# Mutating a minibinder against citrate lyase acyl carrier protein

The target was the citrate lyase acyl carrier protein from Clostridiaceae.

Target sequence: MDMKGIGQAGSLESNDVMVTVELLEQEDLTIELESTVKEQFGKQIEEVTREVLKEMKVDKAFIRIIDKGALDFAVRARIKTAINRARRSE

Starting binder: MNVKEFARQVISVLEEISEDGTPEEVRAVIKKAIKRVEKVLAENGKSEESKKLEPLLKKLKKMLK

This is the structural model for those sequences.
């Protein structure tokens, strides 16, 4: 489904991550994180997310991350893809 | 660590980002995957499961050339 300003990447499969990005005009950044390894790696996942957002110059967005135990590099790549897709759908 | 699942994720991620990412973004993902594999090997390189990542590491490094 192609919605303006919204992009999605990844999957809900075991050991994967689903990332949804909604670009916003006025609201500050919000990150919602669900993770099967949240107690162990939740802070790291959030840090990775903020790093990618800063690199891509995204400062007004809603980001939803549903992590089923994805590797760090997969989280980074899915976030980048979701952002790129969100920008193309504007 | 499941080597099959890791290899599948690498391929899936690269295919996905190649569709929508710049060459620089794709290279950045490959570099991070290499770094992650090297870290696992350095920390757990004596396990037989972890050693199965060596062919993947070689392939990733070749992709950066």
């Amino acid at each position: 489904m192609d919605m303006k300003g919204i992009g999605q990447a990844g999957s809900l499969e075991s050991n994967d991550v689903m990332v949804t990005v909604e670009l916003l005009e006025q609201e500050d950044l919000t990150i919602e994180l669900e993770s099967t390894v949240k107690e162990q790696f939740g802070k790291q996942i959030e840090e990775v997310t903020r790093e990618v957002l800063k690199e891509m110059k995204v400062d007004k967005a809603f980001i939803r991350i549903i992590d089923k135990g994805a590797l760090d590099f997969a989280v980074r790549a899915r976030i980048k893809t979701a952002i790129n897709r969100a920008r193309r759908s504007e | 660590m499941n080597v099959k699942e890791f290899a599948r994720q690498v391929i899936s991620v690269l295919e996905e980002i190649s569709e929508d990412g710049t060459p620089e973004e794709v290279r950045a993902v490959i570099k991070k995957a290499i770094k992650r594999v090297e870290k696992v090997l350095a920390e757990n390189g004596k396990s037989e499961e972890s050693k199965k990542l060596e062919p993947l590491l070689k392939k990733l490094k070749k992709m950066l050339k």

All structures and binding effects described here were predicted by computation, and none was measured.

## Design 1: A33R

A33, on the binder's second helix, rested against target F73. Mutating it to arginine was predicted to hurt binding. No reliable bound structure emerged, but a long, charged side chain may have suited this aromatic surface poorly. The starting binder remained the parent sequence.

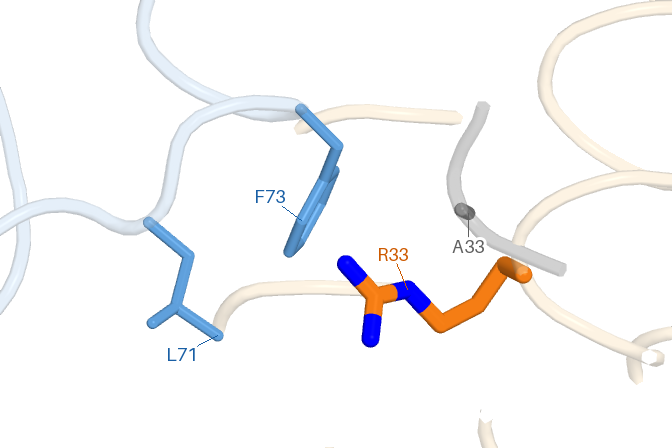
A33R near target L71 and F73, with the old side chain in gray, the new one in orange and target residues in blue. Each close-up shows one of several predicted models, with close polar atoms joined by dashes; the description keeps to bonds found in a majority of the models.

## Design 2: F6I, I17N

On the binder's first helix, F6 lay against target L71, while I17 grazed target A77 and T81. The predicted binding call for F6I with I17N was essentially no change. Both new residues made only marginal contact with those partners. Binder Q9 now also packed against target L71, perhaps compensating for the lost ring. Neither mutation was kept.

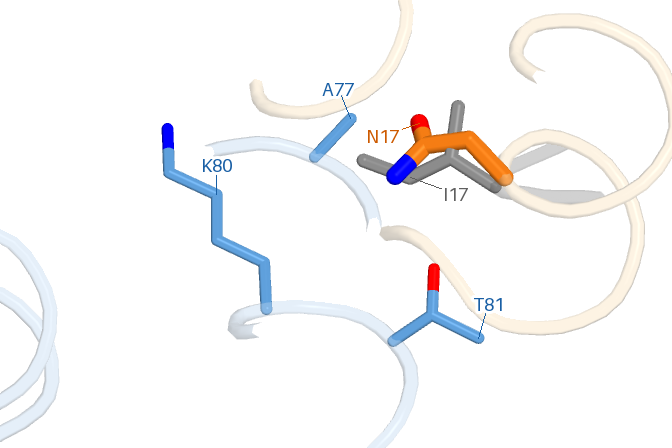
I17N beside target A77, K80 and T81.

## Design 3: V13Y, E25S, A33G

Binder V13 sat against target F73 and A74, E25 brushed target N84, and A33 touched target F73. Together, the mutations were expected to leave the binder holding less tightly. The complex could not be modelled with confidence. Tyrosine may have crowded the interface, or glycine may have loosened the second helix, but their effects were not separated. The parent sequence stood.

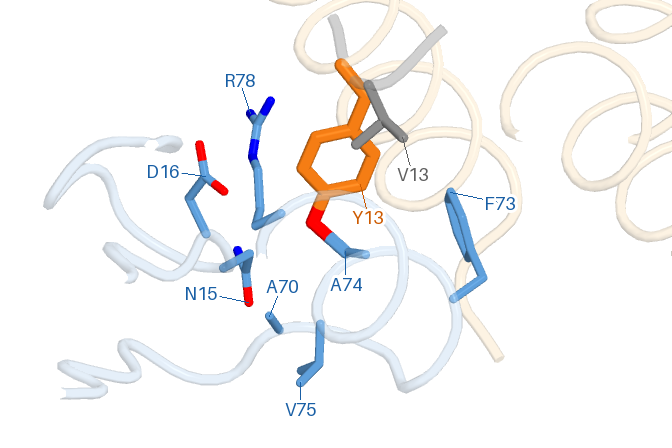
V13Y among target N15, D16, A70, F73, A74, V75 and R78.

## Design 4: A33L

Binder A33 offered target F73 only a methyl side chain. Mutating it to leucine was predicted to help binding. L33 kept that contact, plausibly covering the ring with more nonpolar surface and without arginine's charge. Binder Q9 gained packing against target L71 and F73, binder R36 formed a salt bridge with target D72, and binder K32 no longer sat near the like-charged target R76. This design became the parent sequence.

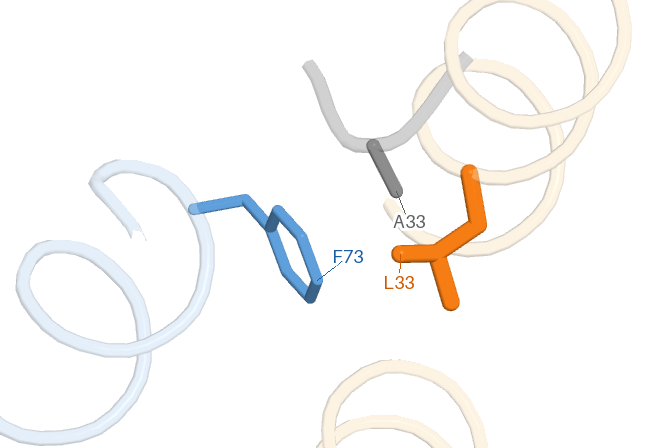
A33L next to target F73.

## Design 5: E5M, F6Y, V13I

Binder E5 hydrogen-bonded to target N15, F6 touched target L71 and F73, and V13 contacted target F73, A74 and A77. The computed call for these first-helix mutations was a large loss of binding, and they were dropped. With no dependable structure, the cause remained open: the mutations removed a polar partner for target N15 and enlarged side chains that were already packed.

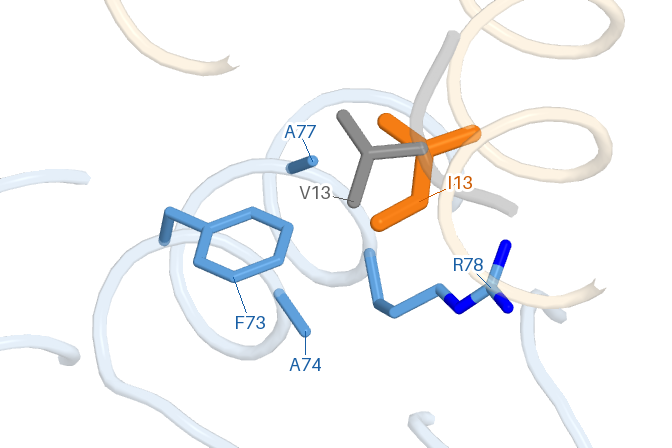
V13I with target F73, A74, A77 and R78.

## Design 6: F6A, Q9M, E24K

Binder F6 touched target L71 and F73. Binder Q9 hydrogen-bonded to the target backbone at N15 and L71 and lay against target A70, L71 and F73, while binder E24 had no lasting contact. The mutated binder was expected to hold far less tightly, and it could not be placed reliably. Losing an aromatic ring and hydrogen bonds at once may have been too costly. The parent sequence was retained.

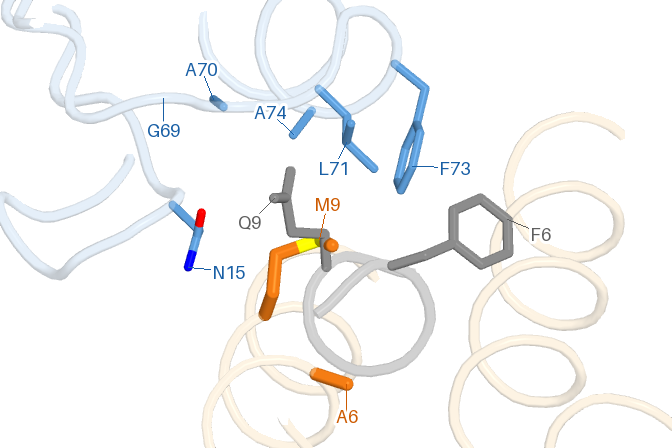
Q9M and F6A near target N15, G69, A70, L71, F73 and A74.

## Design 7: V13M, E25D

Binder V13 nestled against target F73, A74 and A77, and E25 skimmed target K80 and N84. The pair of mutations was predicted to hurt binding severely and was discarded. No trustworthy complex resulted. Tyrosine, isoleucine and methionine at binder position 13 had now all appeared in poorer designs, suggesting limited room, although none was tested alone.

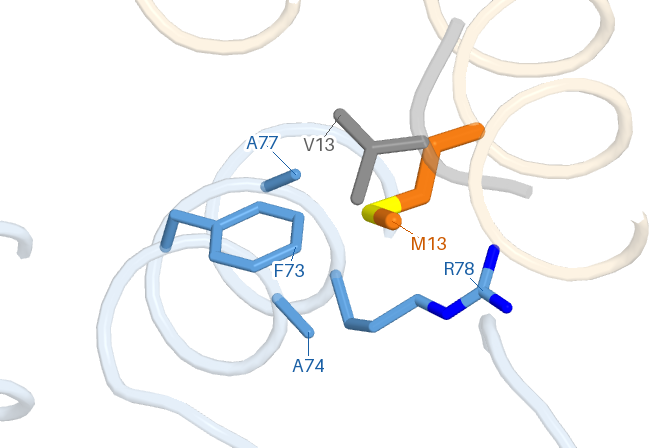
V13M beside target F73, A74, A77 and R78.

## Design 8: Q9M, K32G, L33A

Binder Q9 hydrogen-bonded to the backbone of target N15 and L71, K32 had no stable contact, and L33 leaned on target F73. The predicted binding call for the combination was a large gain.

The binder shifted on the target. M9 and the restored A33 met target F73, which G32 touched lightly. Binder V13 gained contact with target R78, and binder E16 packed against target A9 and hydrogen-bonded to the backbone of target G10. Binder M1 and F6 left target L71, and V13 left target F73. Exchanging a polar amide for a flexible, nonpolar side chain may have allowed a better seating, but Q9M was also present in design 6 and could not take sole credit. This became the parent sequence.

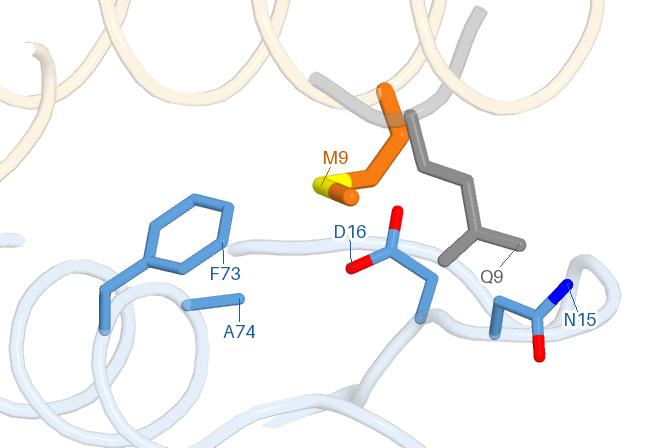
Q9M near target N15, D16, F73 and A74, with the old binder overlaid on the new pose.

## Design 9: M9V

Binder M9 lay against target F73. Valine here was expected to leave the binder holding much less tightly. V9 contacted target N15 and D16 instead. Some packing was gained elsewhere, but binder I17 lost target A77 and binder E19 lost its salt bridge to target R88. The short, branched valine probably lacked methionine's reach and suited the helix less well. M9 stayed.

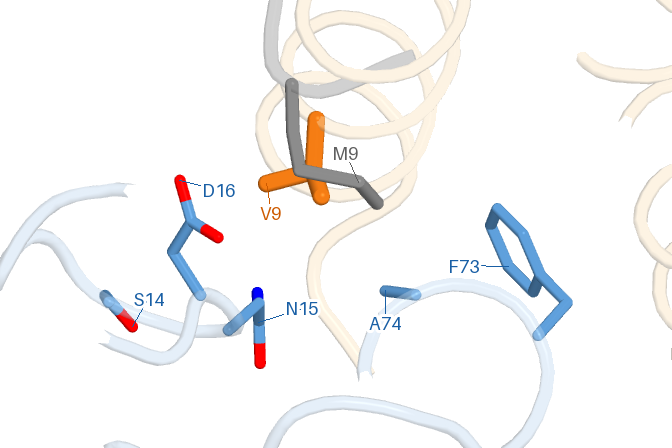
M9V with target S14, N15, D16, F73 and A74.

## Design 10: E25Q, R36F

On the binder's second helix, E25 formed a salt bridge with target K80 and R36 rested on target L71. These mutations were predicted to help binding. Q25 still packed against target K80 and traded the salt bridge for a hydrogen bond to target N84. F36 gave target L71 a nonpolar partner, joined by binder M1 and F6, although binder M9 lost target F73. Either the hydrophobic cluster or the new hydrogen bond could have explained the gain. Both mutations entered the parent sequence.

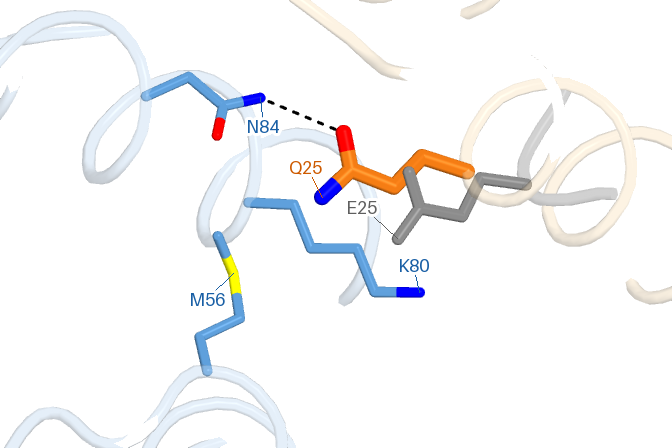
E25Q beside target M56, K80 and N84.

## Design 11: V10I, E19Q, P55R

Binder V10 touched target F73, E19 paired with target R85, and P55, on the third helix, had no persistent contact. The computed binding call was a loss, so none of the mutations was kept. I10 still met target F73, but binder V29 moved from that ring to target A77. The neutral Q19 only grazed target R85 and R88, and R55 found no partner. The lost salt bridge and altered packing were both plausible causes.

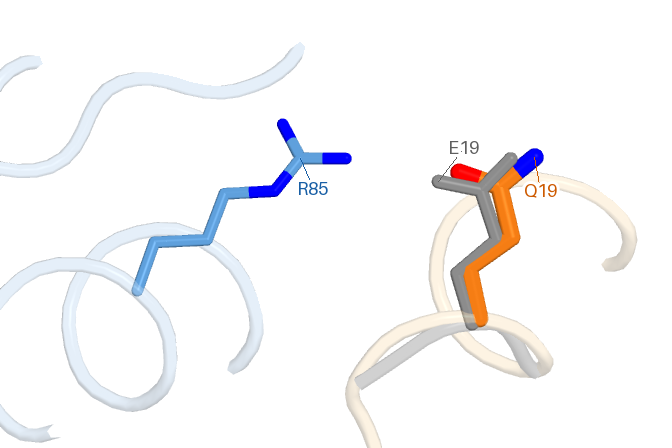
E19Q next to target R85.

## Design 12: E16D, V29F

Binder E16 formed salt bridges with target R78 and R85, hydrogen-bonded to the backbone of target G10, and touched target A9 and T81. Binder V29 contacted target F73. The mutations were expected to loosen binding. Binder D16 retained only the salt bridges, while F29 spanned target F73 and A77. The added aromatic contact apparently did not make up for the shorter acid, and the parent sequence stood.

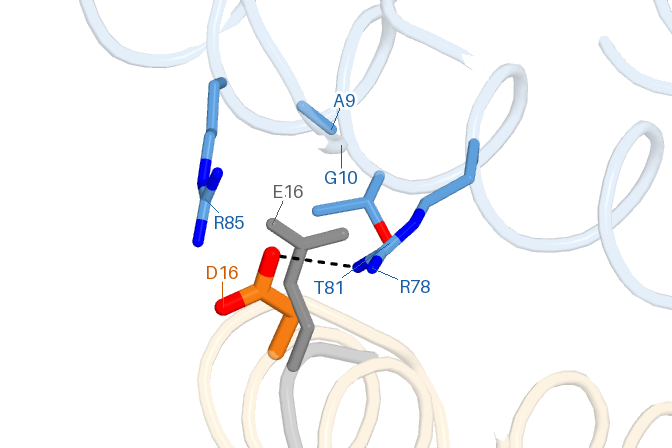
E16D among target A9, G10, R78, T81 and R85.

## Design 13: E16D

This design shortened only binder E16, which reached target A9, G10, R78, T81 and R85. On its own, E16D was predicted to hurt binding. The salt bridges survived, but the residue's packing and its hydrogen bond to the target backbone disappeared. Charge alone therefore seemed insufficient, with glutamate's extra methylene probably supplying the necessary reach. E16 was retained.

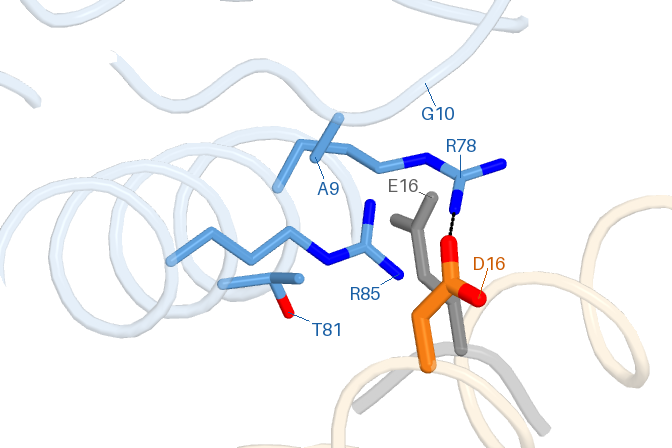
E16D as a single mutation, with target A9, G10, R78, T81 and R85.

## Design 14: F6A, I11E

Binder F6 lay across target L71 and F73, whereas I11 had no regular target contact. The predicted call for the pair was a loss of binding. Neither new residue engaged the target steadily, and binder I17 lost target A77. Removing the ring probably left the hydrophobic patch less covered, though I11E could also have disturbed the binder's own fold. Both mutations were dropped.

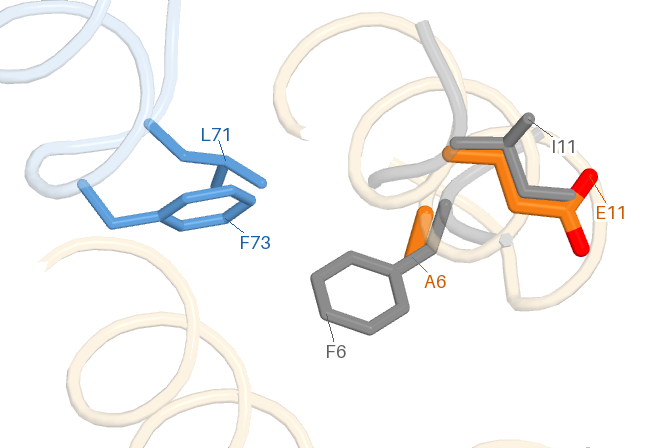
F6A and I11E shown with target L71 and F73.

## Design 15: R8K

Binder R8 formed a salt bridge from the first helix to target E13. With lysine, the binder was expected to hold about as tightly. K8 made no lasting target contact, suggesting that this salt bridge contributed little, as is common for ion pairs exposed to water. The parent sequence kept R8.

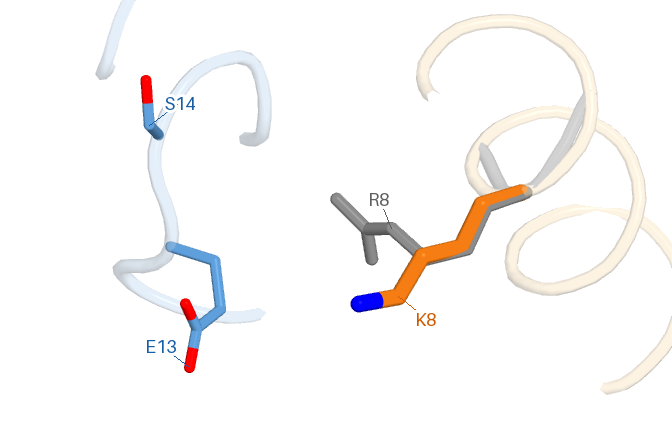
R8K near target E13 and S14.

## Design 16: V29W

Binder V29 faced target F73 from the second helix. Tryptophan was predicted to hurt binding badly and was not adopted. There was no reliable structure to inspect. Phenylalanine had been accommodated here in design 12, so the larger indole may have exceeded the available space.

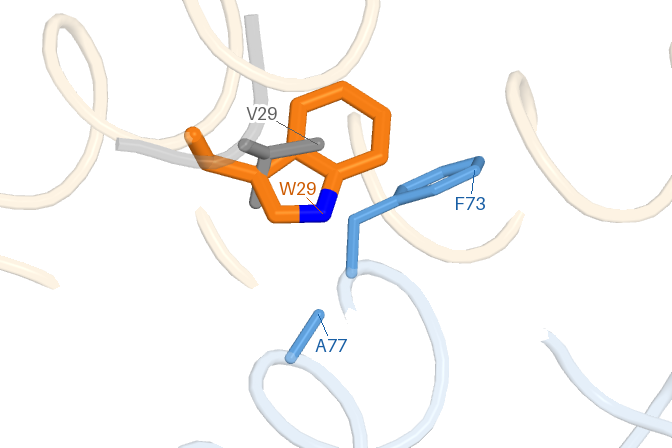
V29W beside target F73 and A77.

## Design 17: V10I

Binder V10 met target F73 from the first helix. The computed binding call for V10I alone was a large loss. I10 kept the contact, but binder V29 again moved from target F73 to A77, and binder R8 lost target E13. The added methyl group may have disrupted the fit around the ring, although these modest changes did not fully explain the size of the effect. V10 stayed.

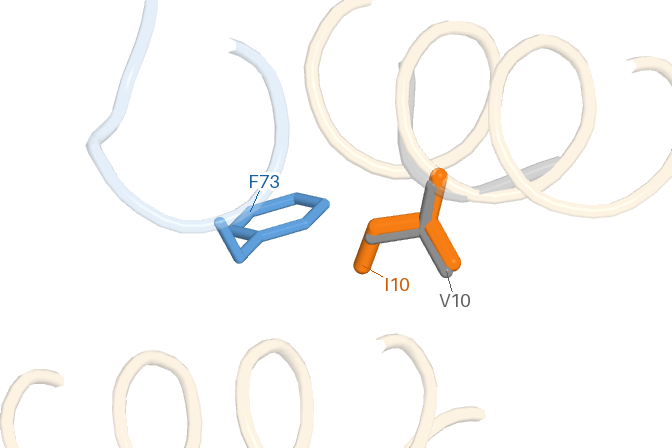
V10I next to target F73.

## Design 18: V10I, V29F

Binder V10 and V29 both touched target F73. Enlarging them together was expected to leave the binder holding less tightly. Both new residues contacted that ring, and F29 also reached target A77. Binder M9 replaced V13 against target F73 and A74. The predicted loss was smaller than with V10I alone, so phenylalanine may have partly compensated by keeping position 29 on the ring. The parent sequence was unchanged.

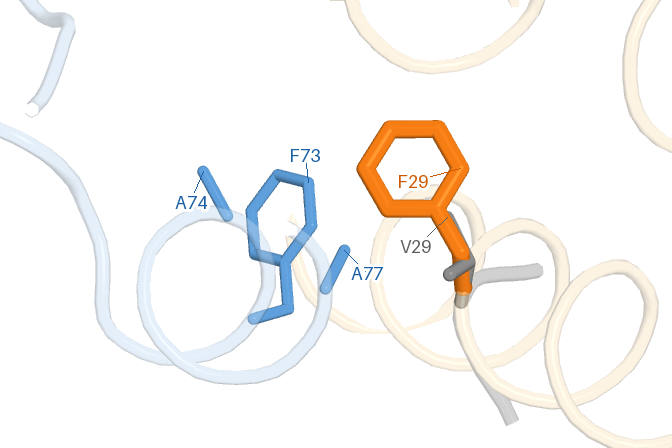
V29F with target F73, A74 and A77.

## Best design and what the predictions favored

Design 10 was the best overall, with far better predicted binding than the starting binder and a confidently modelled interface. It carried Q9M, E25Q, K32G and R36F.

Final binder: MNVKEFARMVISVLEEISEDGTPEQVRAVIKGAIKFVEKVLAENGKSEESKKLEPLLKKLKKMLK

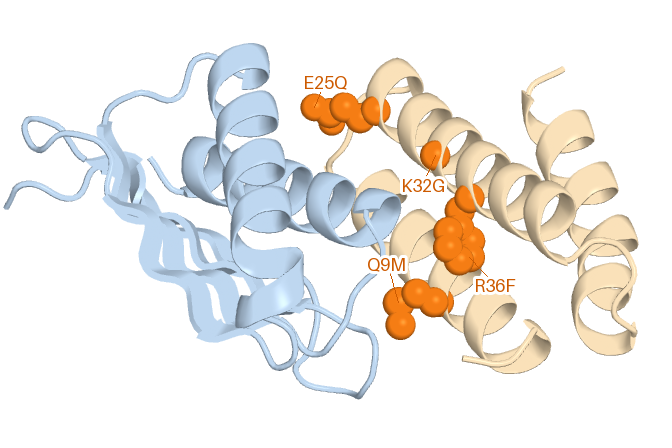
The whole final complex, with the target in pale blue, the binder in pale orange and side chains that differ from the start as orange spheres.

The predictions favored closely fitted nonpolar side chains around target L71 and F73, supplied by binder F6, V10, V13, V29, A33 and F36. Binder position 33 accepted alanine or leucine. At position 9, methionine, which ended up against target N15 and D16, was strongly preferred to valine.

Opposite target R78, R85 and R88, the favored binder presented the acids E16, E19 and D20. The evidence was clearest for E16, which was long enough to reach the target backbone as well, while D20 was never varied. Binder S12 and Q25 added hydrogen bonds to target R78 and N84, respectively, and the salt bridge from binder R8 appeared dispensable.

In the binder, the predictions argued against arginine at 33, valine at 9, isoleucine at 10, aspartate at 16 and tryptophan at 29. Less certainly, because the mutations came in combinations, they also discouraged enlarging V13, cutting F6 back to alanine and neutralizing E19.